The starting design was a 64-residue minibinder that laid two helices against a largely helical face of its target, a phage integrase SAM-like domain-containing protein from Bacteroidales. All structures and outcomes described here were predicted by computer, and none was tested experimentally.

Target sequence: MKNHNDTVSAPEALTIEDSNQAAPNVIDPAPTAEETISEPSEYEVMRTNAIAKKNHVIQTKLEKALNYTKQTMVAYMSEEDLNRLYAYIVEYSSGDTLQKISPVKVDSQLKSIDIMYFGWNIGKAFGRKRVHTATFIKNVFAHTLRDLEISTIEHKMSHTESVCHIKLNGNLS

Starting binder sequence: NIDELRAESQRIVQRIFRAKRELRRSGDGEDQERLKREIQALGRALFRVNSQIQEAAAAEAAAQ

Predicted complex (target, then binder):
């Protein structure tokens, strides 16, 4: 007489041991929250720490980029536009493409090359490719850059990096 | 203190990310306008907090 009427709850322990896999009791339906009302596992601690470290790196880069933005742009932008630029830079820091944004206004003293230099420094802070950065500044500063193609912006940014002689504030005096 | 300001800045940034995700998923124009206003207000808050961080960092440097 065989155990044909078992509810299939029993034998996993032995089979799991043979397969050299993770703990046997976690192969199928994960435990409910009730039975996991315990301290976080070593893996969960590792995961939390890794996420925290990643967030710290991003936050440090963002803090520097926002400080640079304020120092560089506050003299050329209204408060409302600069606040919008801050939010756009946060969106840019995630790697996402900005969609349906309202361009910011800058004082006419800022020329296209000044905006490209600004964009270069922002993109460099986050390690972004030139085309990604060029797309960002063309959309955000469309009033100044509307007539330039992204490829033109990308090339001028690359050339400026090689020469690195144009600064935003150097054009005021 | 500067650590508390940085924690607040991080909270604001995370709220901007959440509001952006909600805005992408929103199909309701009224909801979209609310989210856009929220993001702009968060940008204002971030500007103030980041400025305070800069001032606090400069004050610590001067005291050294």
């Amino acid at each position: 007489m065989k155990n044909h009427n078992d509810t299939v709850s029993a034998p996993e322990a032995l089979t799991i041991e043979d397969s050299n896999q993770a703990a046997p009791n976690v192969i199928d339906p994960a435990p409910t929250a009730e039975e996991t009302i315990s301290e976080p596992s070593e893996y969960e601690v590792m995961r939390t720490n890794a996420i925290a470290k990643k967030n710290h790196v991003i936050q440090t880069k963002l803090e520097k980029a926002l400080n640079y933005t304020k120092q560089t742009m506050v003299a050329y932008m209204s408060e409302e536009d600069l606040n919008r630029l801050y939010a756009y830079i946060v969106e840019y820091s995630s790697g996402d493409t900005l969609q349906k944004i309202s361009p910011v206004k800058v004082d006419s003293q800022l020329k296209s090359i000044d905006i490209m230099y600004f964009g270069w420094n922002i993109g460099k802070a986050f390690g972004r490719k030139r085309v990604h950065t060029a797309t960002f500044i063309k959309n955000v500063f469309a009033h100044t850059l509307r007539d330039l193609e992204i490829s033109t912006i990308e090339h001028k940014m690359s050339h400026t990096e090689s020469v690195c002689h144009i600064k935003l504030n150097g054009n005021l005096s | 203190n500067i650590d508390e300001l940085r924690a607040e800045s991080q909270r604001i940034v995370q709220r901007i990310f959440r509001a952006k995700r909600e805005l992408r998923r929103s199909g309701d124009g009224e909801d979209q306008e609310r989210l856009k206003r929220e993001i702009q207000a968060l940008g204002r808050a971030l500007f103030r907090v980041n400025s305070q961080i800069q001032e606090a960092a400069a004050a610590e440097a001067a005291a050294q």

On the binder's first helix, Val13, Ile16 and Phe17 gathered around target Val90, with Val13 also reaching target Leu62. Polar contacts flanked this patch. At one end, binder Arg6 formed a salt bridge with target Glu63 and binder Ser9 hydrogen-bonded to target Gln59. At the other, binder Lys20 and Arg24 paired with target Asp96.

On the second helix, Leu46 and Phe47 covered the surface around target Tyr86. Binder Gln40 and Arg44 rested against target Arg84 and Asn83, respectively, while binder Asn50 and Ser51 hydrogen-bonded to target Asn67 and Lys70. All mutations were in the binder, and each mutant was built on and compared with the running best, initially this design.

## Mutant 1

Lys20→Ile/Gly43→Ala made the modelled interaction much weaker. Binder Lys20 had lain against target Glu91 and paired with Asp96, while binder Gly43 had grazed target Asn83, Tyr86 and Ala87. The mutant could not be placed reliably on the target. A branched side chain at 20 or an added methyl group at 43 may have fitted poorly, but their effects could not be separated.

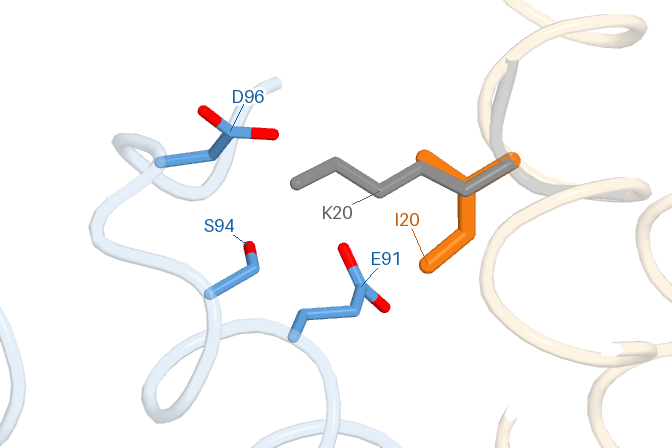
Lys20→Ile near target Glu91, Ser94 and Asp96, with the old side chain in gray, the new one in orange and target residues in blue. The close-ups each come from a single predicted structure, whose polar contacts are dashed; the text goes by what most predictions agree on, which may be fewer bonds.

## Mutant 2

With Leu46→Asp alone, the modelled interaction became far weaker. The leucine had packed against target Leu66 and Tyr86, and no dependable binding arrangement emerged without it. Aspartate probably both removed nonpolar packing and brought a charge to a surface that could not compensate for its loss of water.

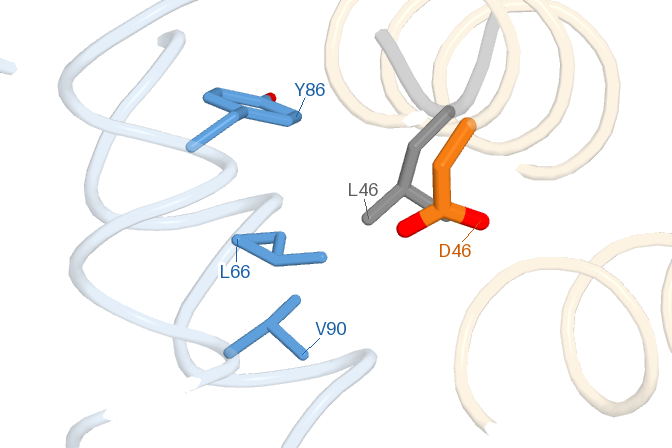
Leu46→Asp beside target Leu66, Tyr86 and Val90.

## Mutant 3

Phe17→Gln/Ala41→Ser strengthened the modelled interaction, and both mutations were carried forward. Binder Phe17 had sat against target Val90 and Ser94, which the glutamine only brushed. Position 41 had no consistent target contact before or after. The aromatic ring was evidently dispensable, but these contacts did not explain the gain or show which mutation produced it.

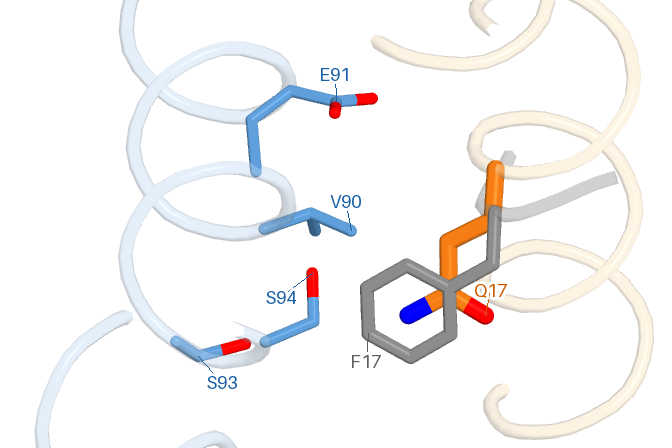
Phe17→Gln with target Val90, Glu91, Ser93 and Ser94.

## Mutant 4

The modelled interaction weakened sharply with Arg44→Phe/Gln54→Asn. In the running best, binder Arg44 leaned on target Asn83 and binder Gln54 on target Asn67. The mutant's placement was uncertain. A rigid ring and a shorter amide might each have met these polar neighbours less well than the longer, flexible originals.

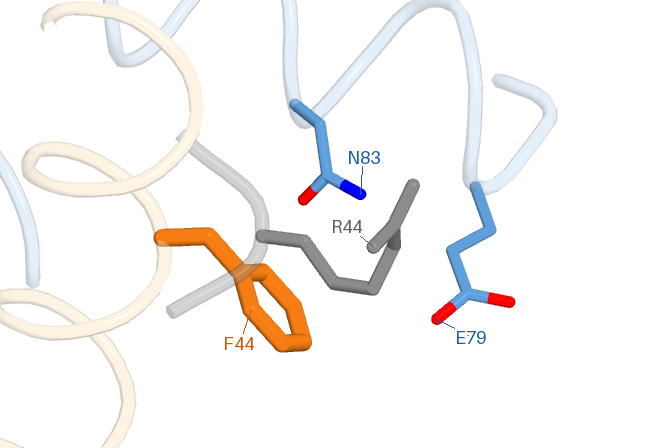
Arg44→Phe near target Glu79 and Asn83.

## Mutant 5

Arg24→Tyr/Ser51→Trp left the modelled interaction about as strong as before and was not kept. Binder Arg24 had been resting on target Gln99. The tyrosine lay against target Leu98 and Gln99, hydrogen-bonded to the Gln99 backbone, and used its own backbone to bond to target Lys100. Meanwhile, binder Ser51's hydrogen bond to target Lys70 gave way to a glancing tryptophan contact. A gain at one site may have offset a loss at the other.

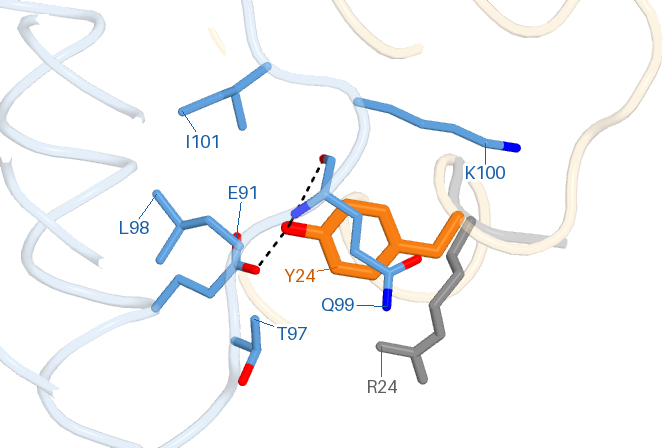
Arg24→Tyr beside target Glu91 and the stretch from Thr97 to Ile101.

## Mutant 6

The single mutation Asn50→His gave a much weaker modelled interaction. In the running best, the asparagine packed against target Leu66. Histidine touched target Glu63, Leu66, Asn67 and Tyr86 and hydrogen-bonded to the Asn67 backbone. Elsewhere, binder Gln54 gained hydrogen bonds to target Asn67 and Lys70, while binder Gln10 lost its contact with target Gln59. The richer contacts did not account for the result, though the larger ring may have been awkward to accommodate.

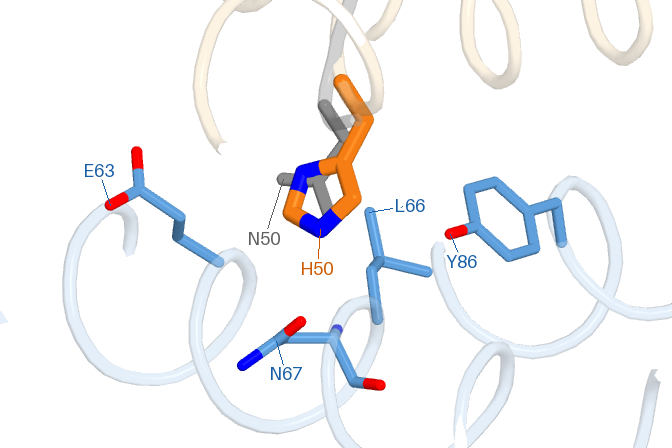
Asn50→His among target Glu63, Leu66, Asn67 and Tyr86.

## Mutant 7

After Val13→Ala/Gln40→Phe, the modelled interaction was far weaker, with no trustworthy placement of the binder. Binder Val13 had covered target Leu62 and Val90, and binder Gln40 had lain along target Arg84. Alanine may have left a gap in the hydrophobic patch, or phenylalanine may have suited its charged surroundings poorly.

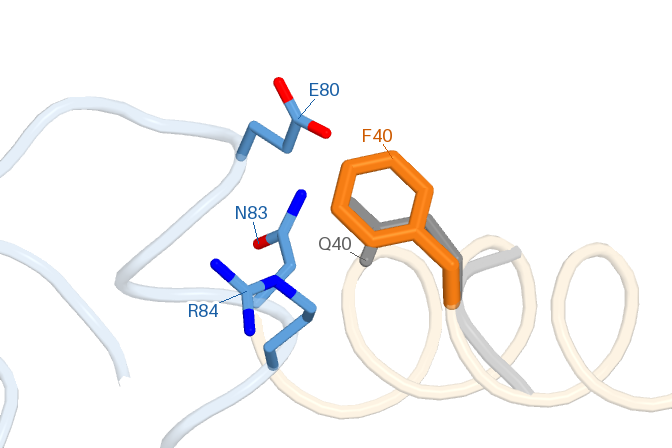
Gln40→Phe near target Glu80, Asn83 and Arg84.

## Mutant 8

Arg6→Tyr/Ile39→Leu weakened the modelled interaction, and the binder sat differently. Binder Arg6 had made a salt bridge to target Glu63 and, through its backbone, a hydrogen bond to target Gln59. The tyrosine lay against target His56 instead. Binder Ile39 had skimmed target Ala87, whereas the leucine packed against target Val90. Losing the charge pair may have allowed the shift, although the leucine could also have contributed.

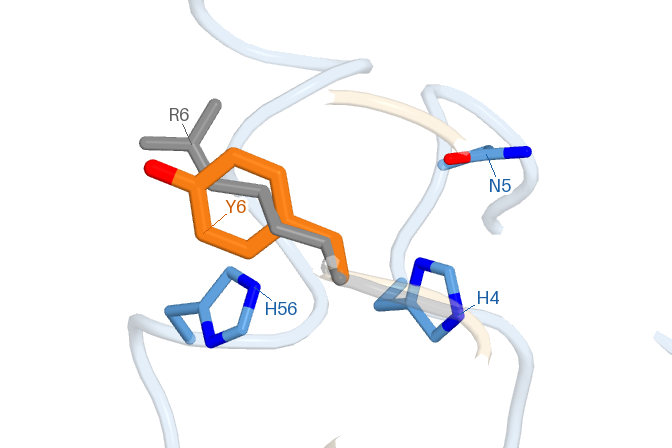
Arg6→Tyr with target His4, Asn5 and His56.

## Mutant 9

Arg24→Lys/Asn50→Ser weakened the modelled interaction greatly. The original residues had rested on target Gln99 and Leu66, respectively, and the mutant's contacts could not be assigned with confidence. Both substitutions were chemically conservative. Since position 24 had accepted tyrosine in another pair and position 50 had been sensitive to histidine, the serine was the likelier cause, though it was not tried alone.

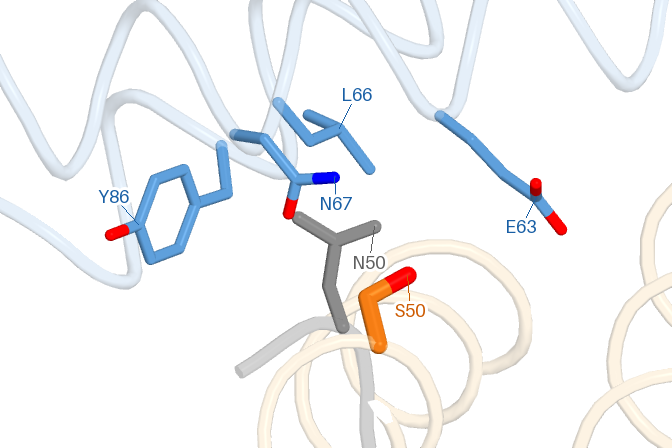
Asn50→Ser among target Glu63, Leu66, Asn67 and Tyr86.

## Mutant 10

With Gln40→Asp, the modelled interaction grew stronger, and the mutation joined Gln17 and Ser41 in the running best. The glutamine had simply packed against target Arg84, whereas the aspartate formed a salt bridge with it. Giving this positive target residue a negative partner probably accounted for the gain.

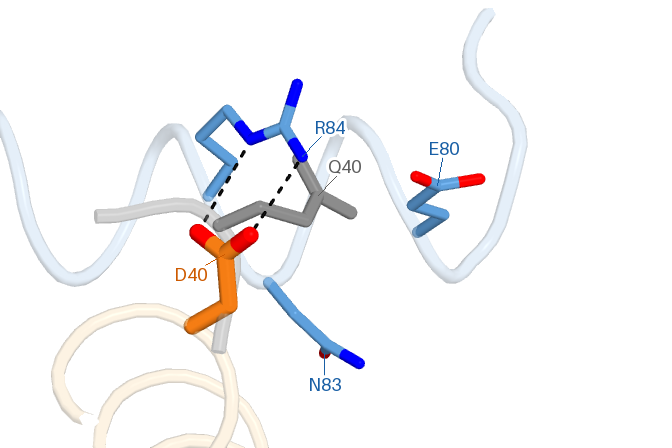
Gln40→Asp beside target Glu80, Asn83 and Arg84.

## Mutant 11

Arg6→Asn/Leu46→Arg produced a far weaker modelled interaction and no reliable arrangement of the complex. The mutations removed both the positive partner of target Glu63 and the leucine covering target Leu66 and Tyr86. A charge at binder position 46 again looked unsuitable, although either mutation could have done harm.

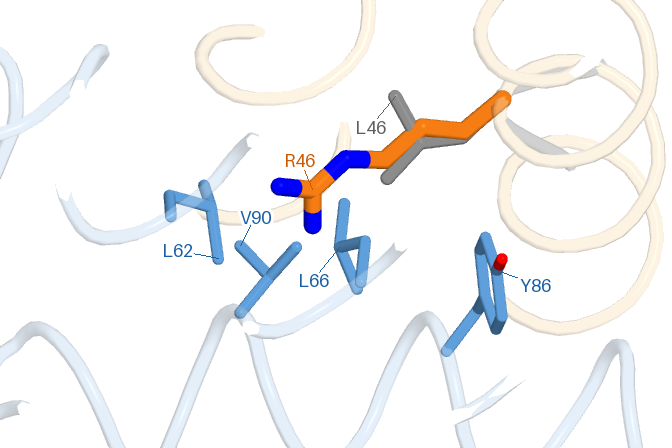
Leu46→Arg with target Leu62, Leu66, Tyr86 and Val90.

## Mutant 12

Arg21→Gln made little difference to the modelled interaction, so the running best stayed. Binder Arg21 had only brushed target Asp18, outside the main site, and the glutamine had no lasting target contact. Target Gln59 gained a hydrogen bond from binder Ser9 and lost the one from the backbone of binder Arg6. Position 21 appeared to be peripheral.

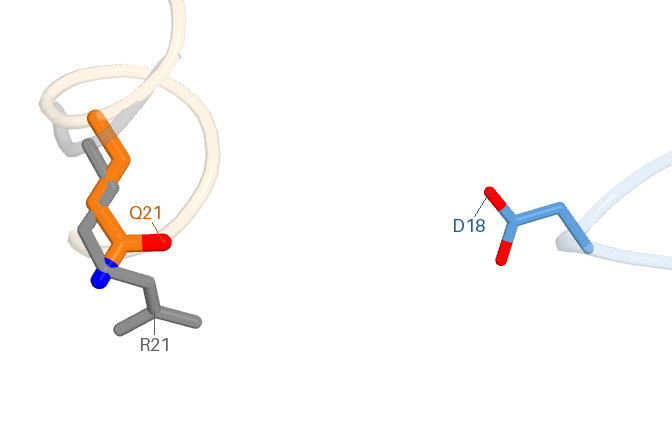
Arg21→Gln and target Asp18.

## Mutant 13

The modelled interaction was essentially unchanged by Arg21→Lys/Arg25→Asn, and neither mutation was retained. The lysine lacked the arginine's faint contact with target Asp18, and binder position 25 had no regular target partner in either form. Binder Arg24 gained a salt bridge to target Glu91, without a clear overall benefit.

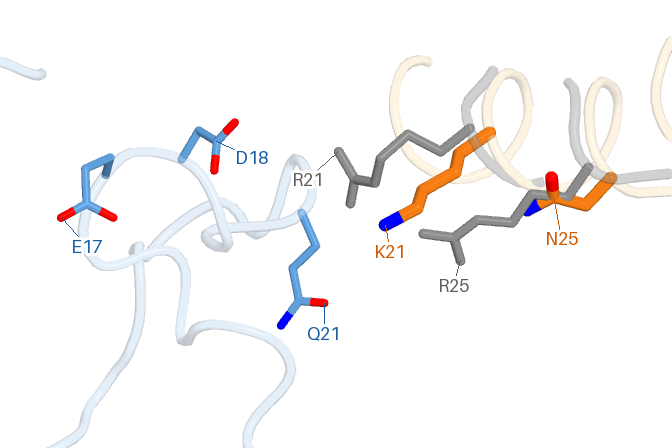
Arg21→Lys/Arg25→Asn with target Glu17, Asp18 and Gln21.

## Mutant 14

Arg25→Tyr/Leu46→Trp left the modelled interaction much weaker and the binder's position unresolved. Binder Arg25 had made no consistent target contact, so suspicion fell mainly on replacing the leucine that met target Leu66 and Tyr86. Tryptophan is hydrophobic but much bulkier, which suggested that size and shape mattered here as well as polarity.

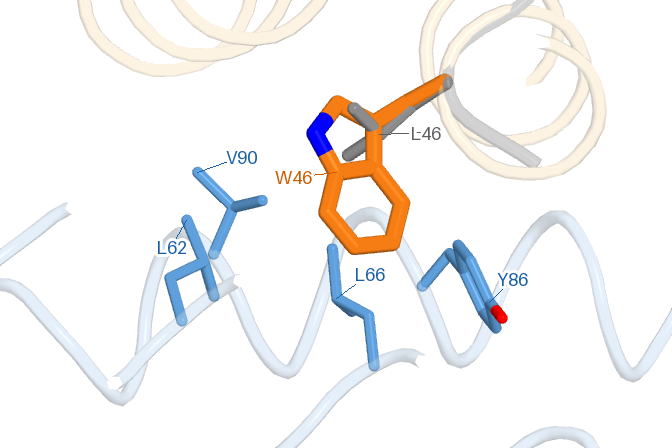
Leu46→Trp near target Leu62, Leu66, Tyr86 and Val90.

## Mutant 15

For Gln14→Val/Asn50→Lys, the modelled interaction came out far weaker, with no credible placement. Binder Gln14 had hydrogen-bonded to the backbone of target Asp28, which a valine side chain cannot do. Lysine put a long, charged side chain where binder Asn50 had met target Leu66. The result fitted a narrow tolerance at position 50, without ruling out an effect of the valine.

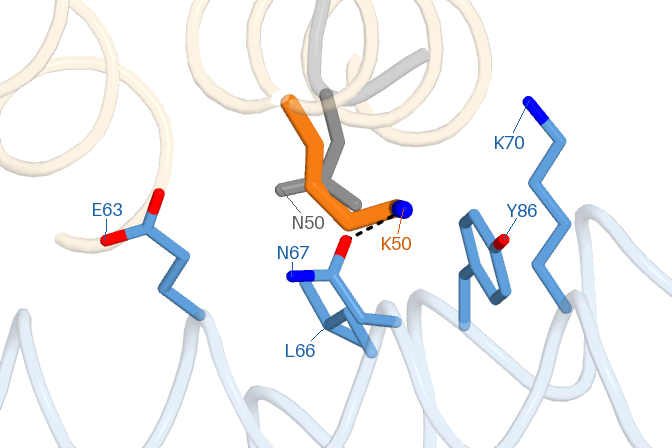
Asn50→Lys among target Glu63, Leu66, Asn67, Lys70 and Tyr86.

## Mutant 16

On its own, Arg6→Glu weakened the modelled interaction severely. The arginine had paired with target Glu63 while its backbone bonded to target Gln59, and the mutant could not be positioned with confidence. Reversing the charge probably turned attraction to Glu63 into repulsion.

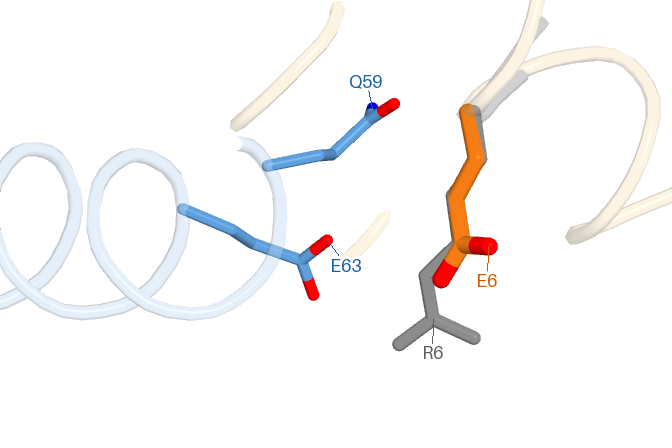
Arg6→Glu beside target Gln59 and Glu63.

## Mutant 17

Lys36→Ile/Ile53→Phe gave a weaker modelled interaction. Binder Lys36 had lain against target Lys100, which the shorter isoleucine scarcely reached. Phenylalanine at binder position 53 kept the earlier packing against target Glu63, but binder Arg6 lost its backbone hydrogen bond to target Gln59. Reduced reach at one end of the interface or added bulk at the other could have been responsible.

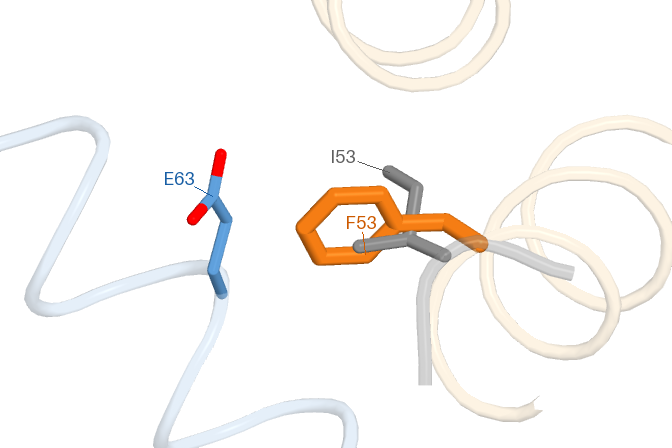
Ile53→Phe next to target Glu63.

## Mutant 18

With Asp40→Leu/Leu46→Lys, the modelled interaction became much weaker, and no convincing complex formed. Leucine could not keep the aspartate's salt bridge to target Arg84, and lysine put a charge at the position facing target Leu66 and Tyr86. Both losses were plausible causes, given the earlier single mutations at these positions.

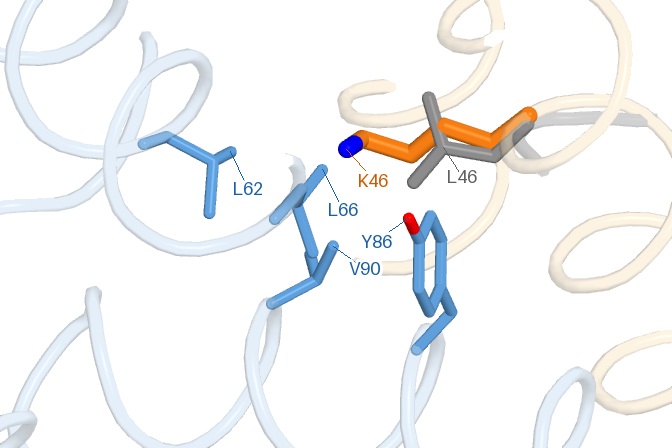
Leu46→Lys with target Leu62, Leu66, Tyr86 and Val90.

## Mutant 19

Gln17→Leu/Lys20→Met made the modelled interaction stronger, and the mutant became the running best. Binder Gln17 had only grazed target Val26, Ile27, Val90 and Ser94, whereas the leucine settled against Val90 and Ser94. Binder Lys20 had been resting on target Glu91. Methionine kept that contact and also reached target Ala87, Tyr88 and Leu98.

Nearby, binder Leu23 came against target Lys100, and binder Arg24 gained a salt bridge with target Glu91 and packing against Asp96. The new side chains probably covered this partly hydrophobic surface more fully, with methionine's flexible, unbranched chain perhaps fitting where isoleucine had not. Neither mutation was tried separately.

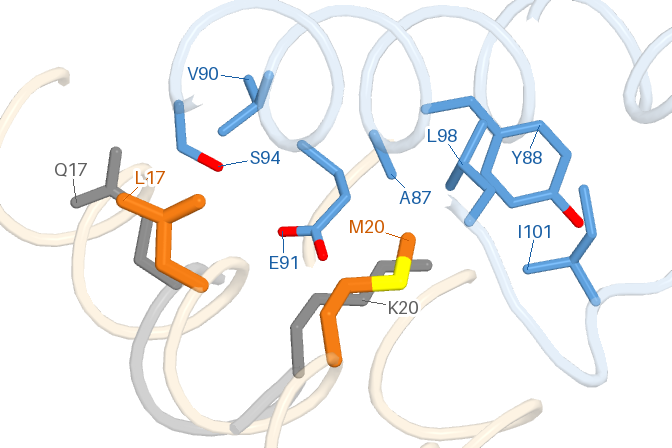
Gln17→Leu/Lys20→Met with target Ala87, Tyr88, Val90, Glu91, Ser94, Leu98 and Ile101.

## The final design

Mutant 19 was the best design overall, with a confidently predicted interface and a modelled interaction far stronger than that of the starting design. Its net changes were Phe17→Leu/Lys20→Met/Gln40→Asp/Ala41→Ser.

Final binder sequence: NIDELRAESQRIVQRILRAMRELRRSGDGEDQERLKREIDSLGRALFRVNSQIQEAAAAEAAAQ

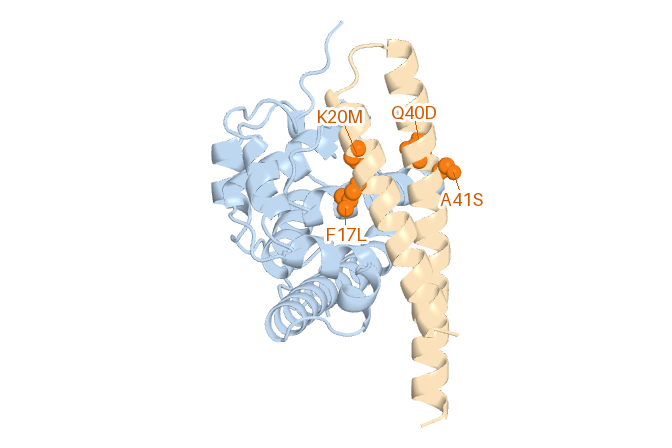
The whole final complex, with the target in pale blue, the binder in pale orange and the side chains that differ from the start as orange spheres.

## What this target wants from a binder

The predictions favored a closely fitted hydrophobic centre. Binder Leu46 covered target Leu66 and Tyr86, and every mutant carrying a charged residue or tryptophan there had a much weaker modelled interaction, although only aspartate was tried alone. Neighbouring Phe47 also met target Tyr86 but was never varied. On the first helix, the favored design placed the aliphatic Val13, Ile16 and Leu17 around target Val90, with a flexible Met20 extending to target Ala87, Tyr88 and Leu98.

Around that centre, the predictions favored complementary charges: arginine at binder position 6 for target Glu63, and aspartate at 40 for target Arg84, even with the like-charged target Glu80 close by. Asparagine was preferred at binder position 50, where histidine alone, and serine or lysine in paired mutants, fared much worse. Binder positions 21 and 25 tolerated polar substitutions, and 24 and 51 accepted aromatic residues together without benefit.

The changes to avoid, according to the predictions, were charge or extra bulk at binder position 46, loss of the positive charge at 6, and the replacements tried at 50. Shrinking binder Val13, enlarging Gly43 or replacing Arg44 also called for caution, though each was tried only alongside another mutation.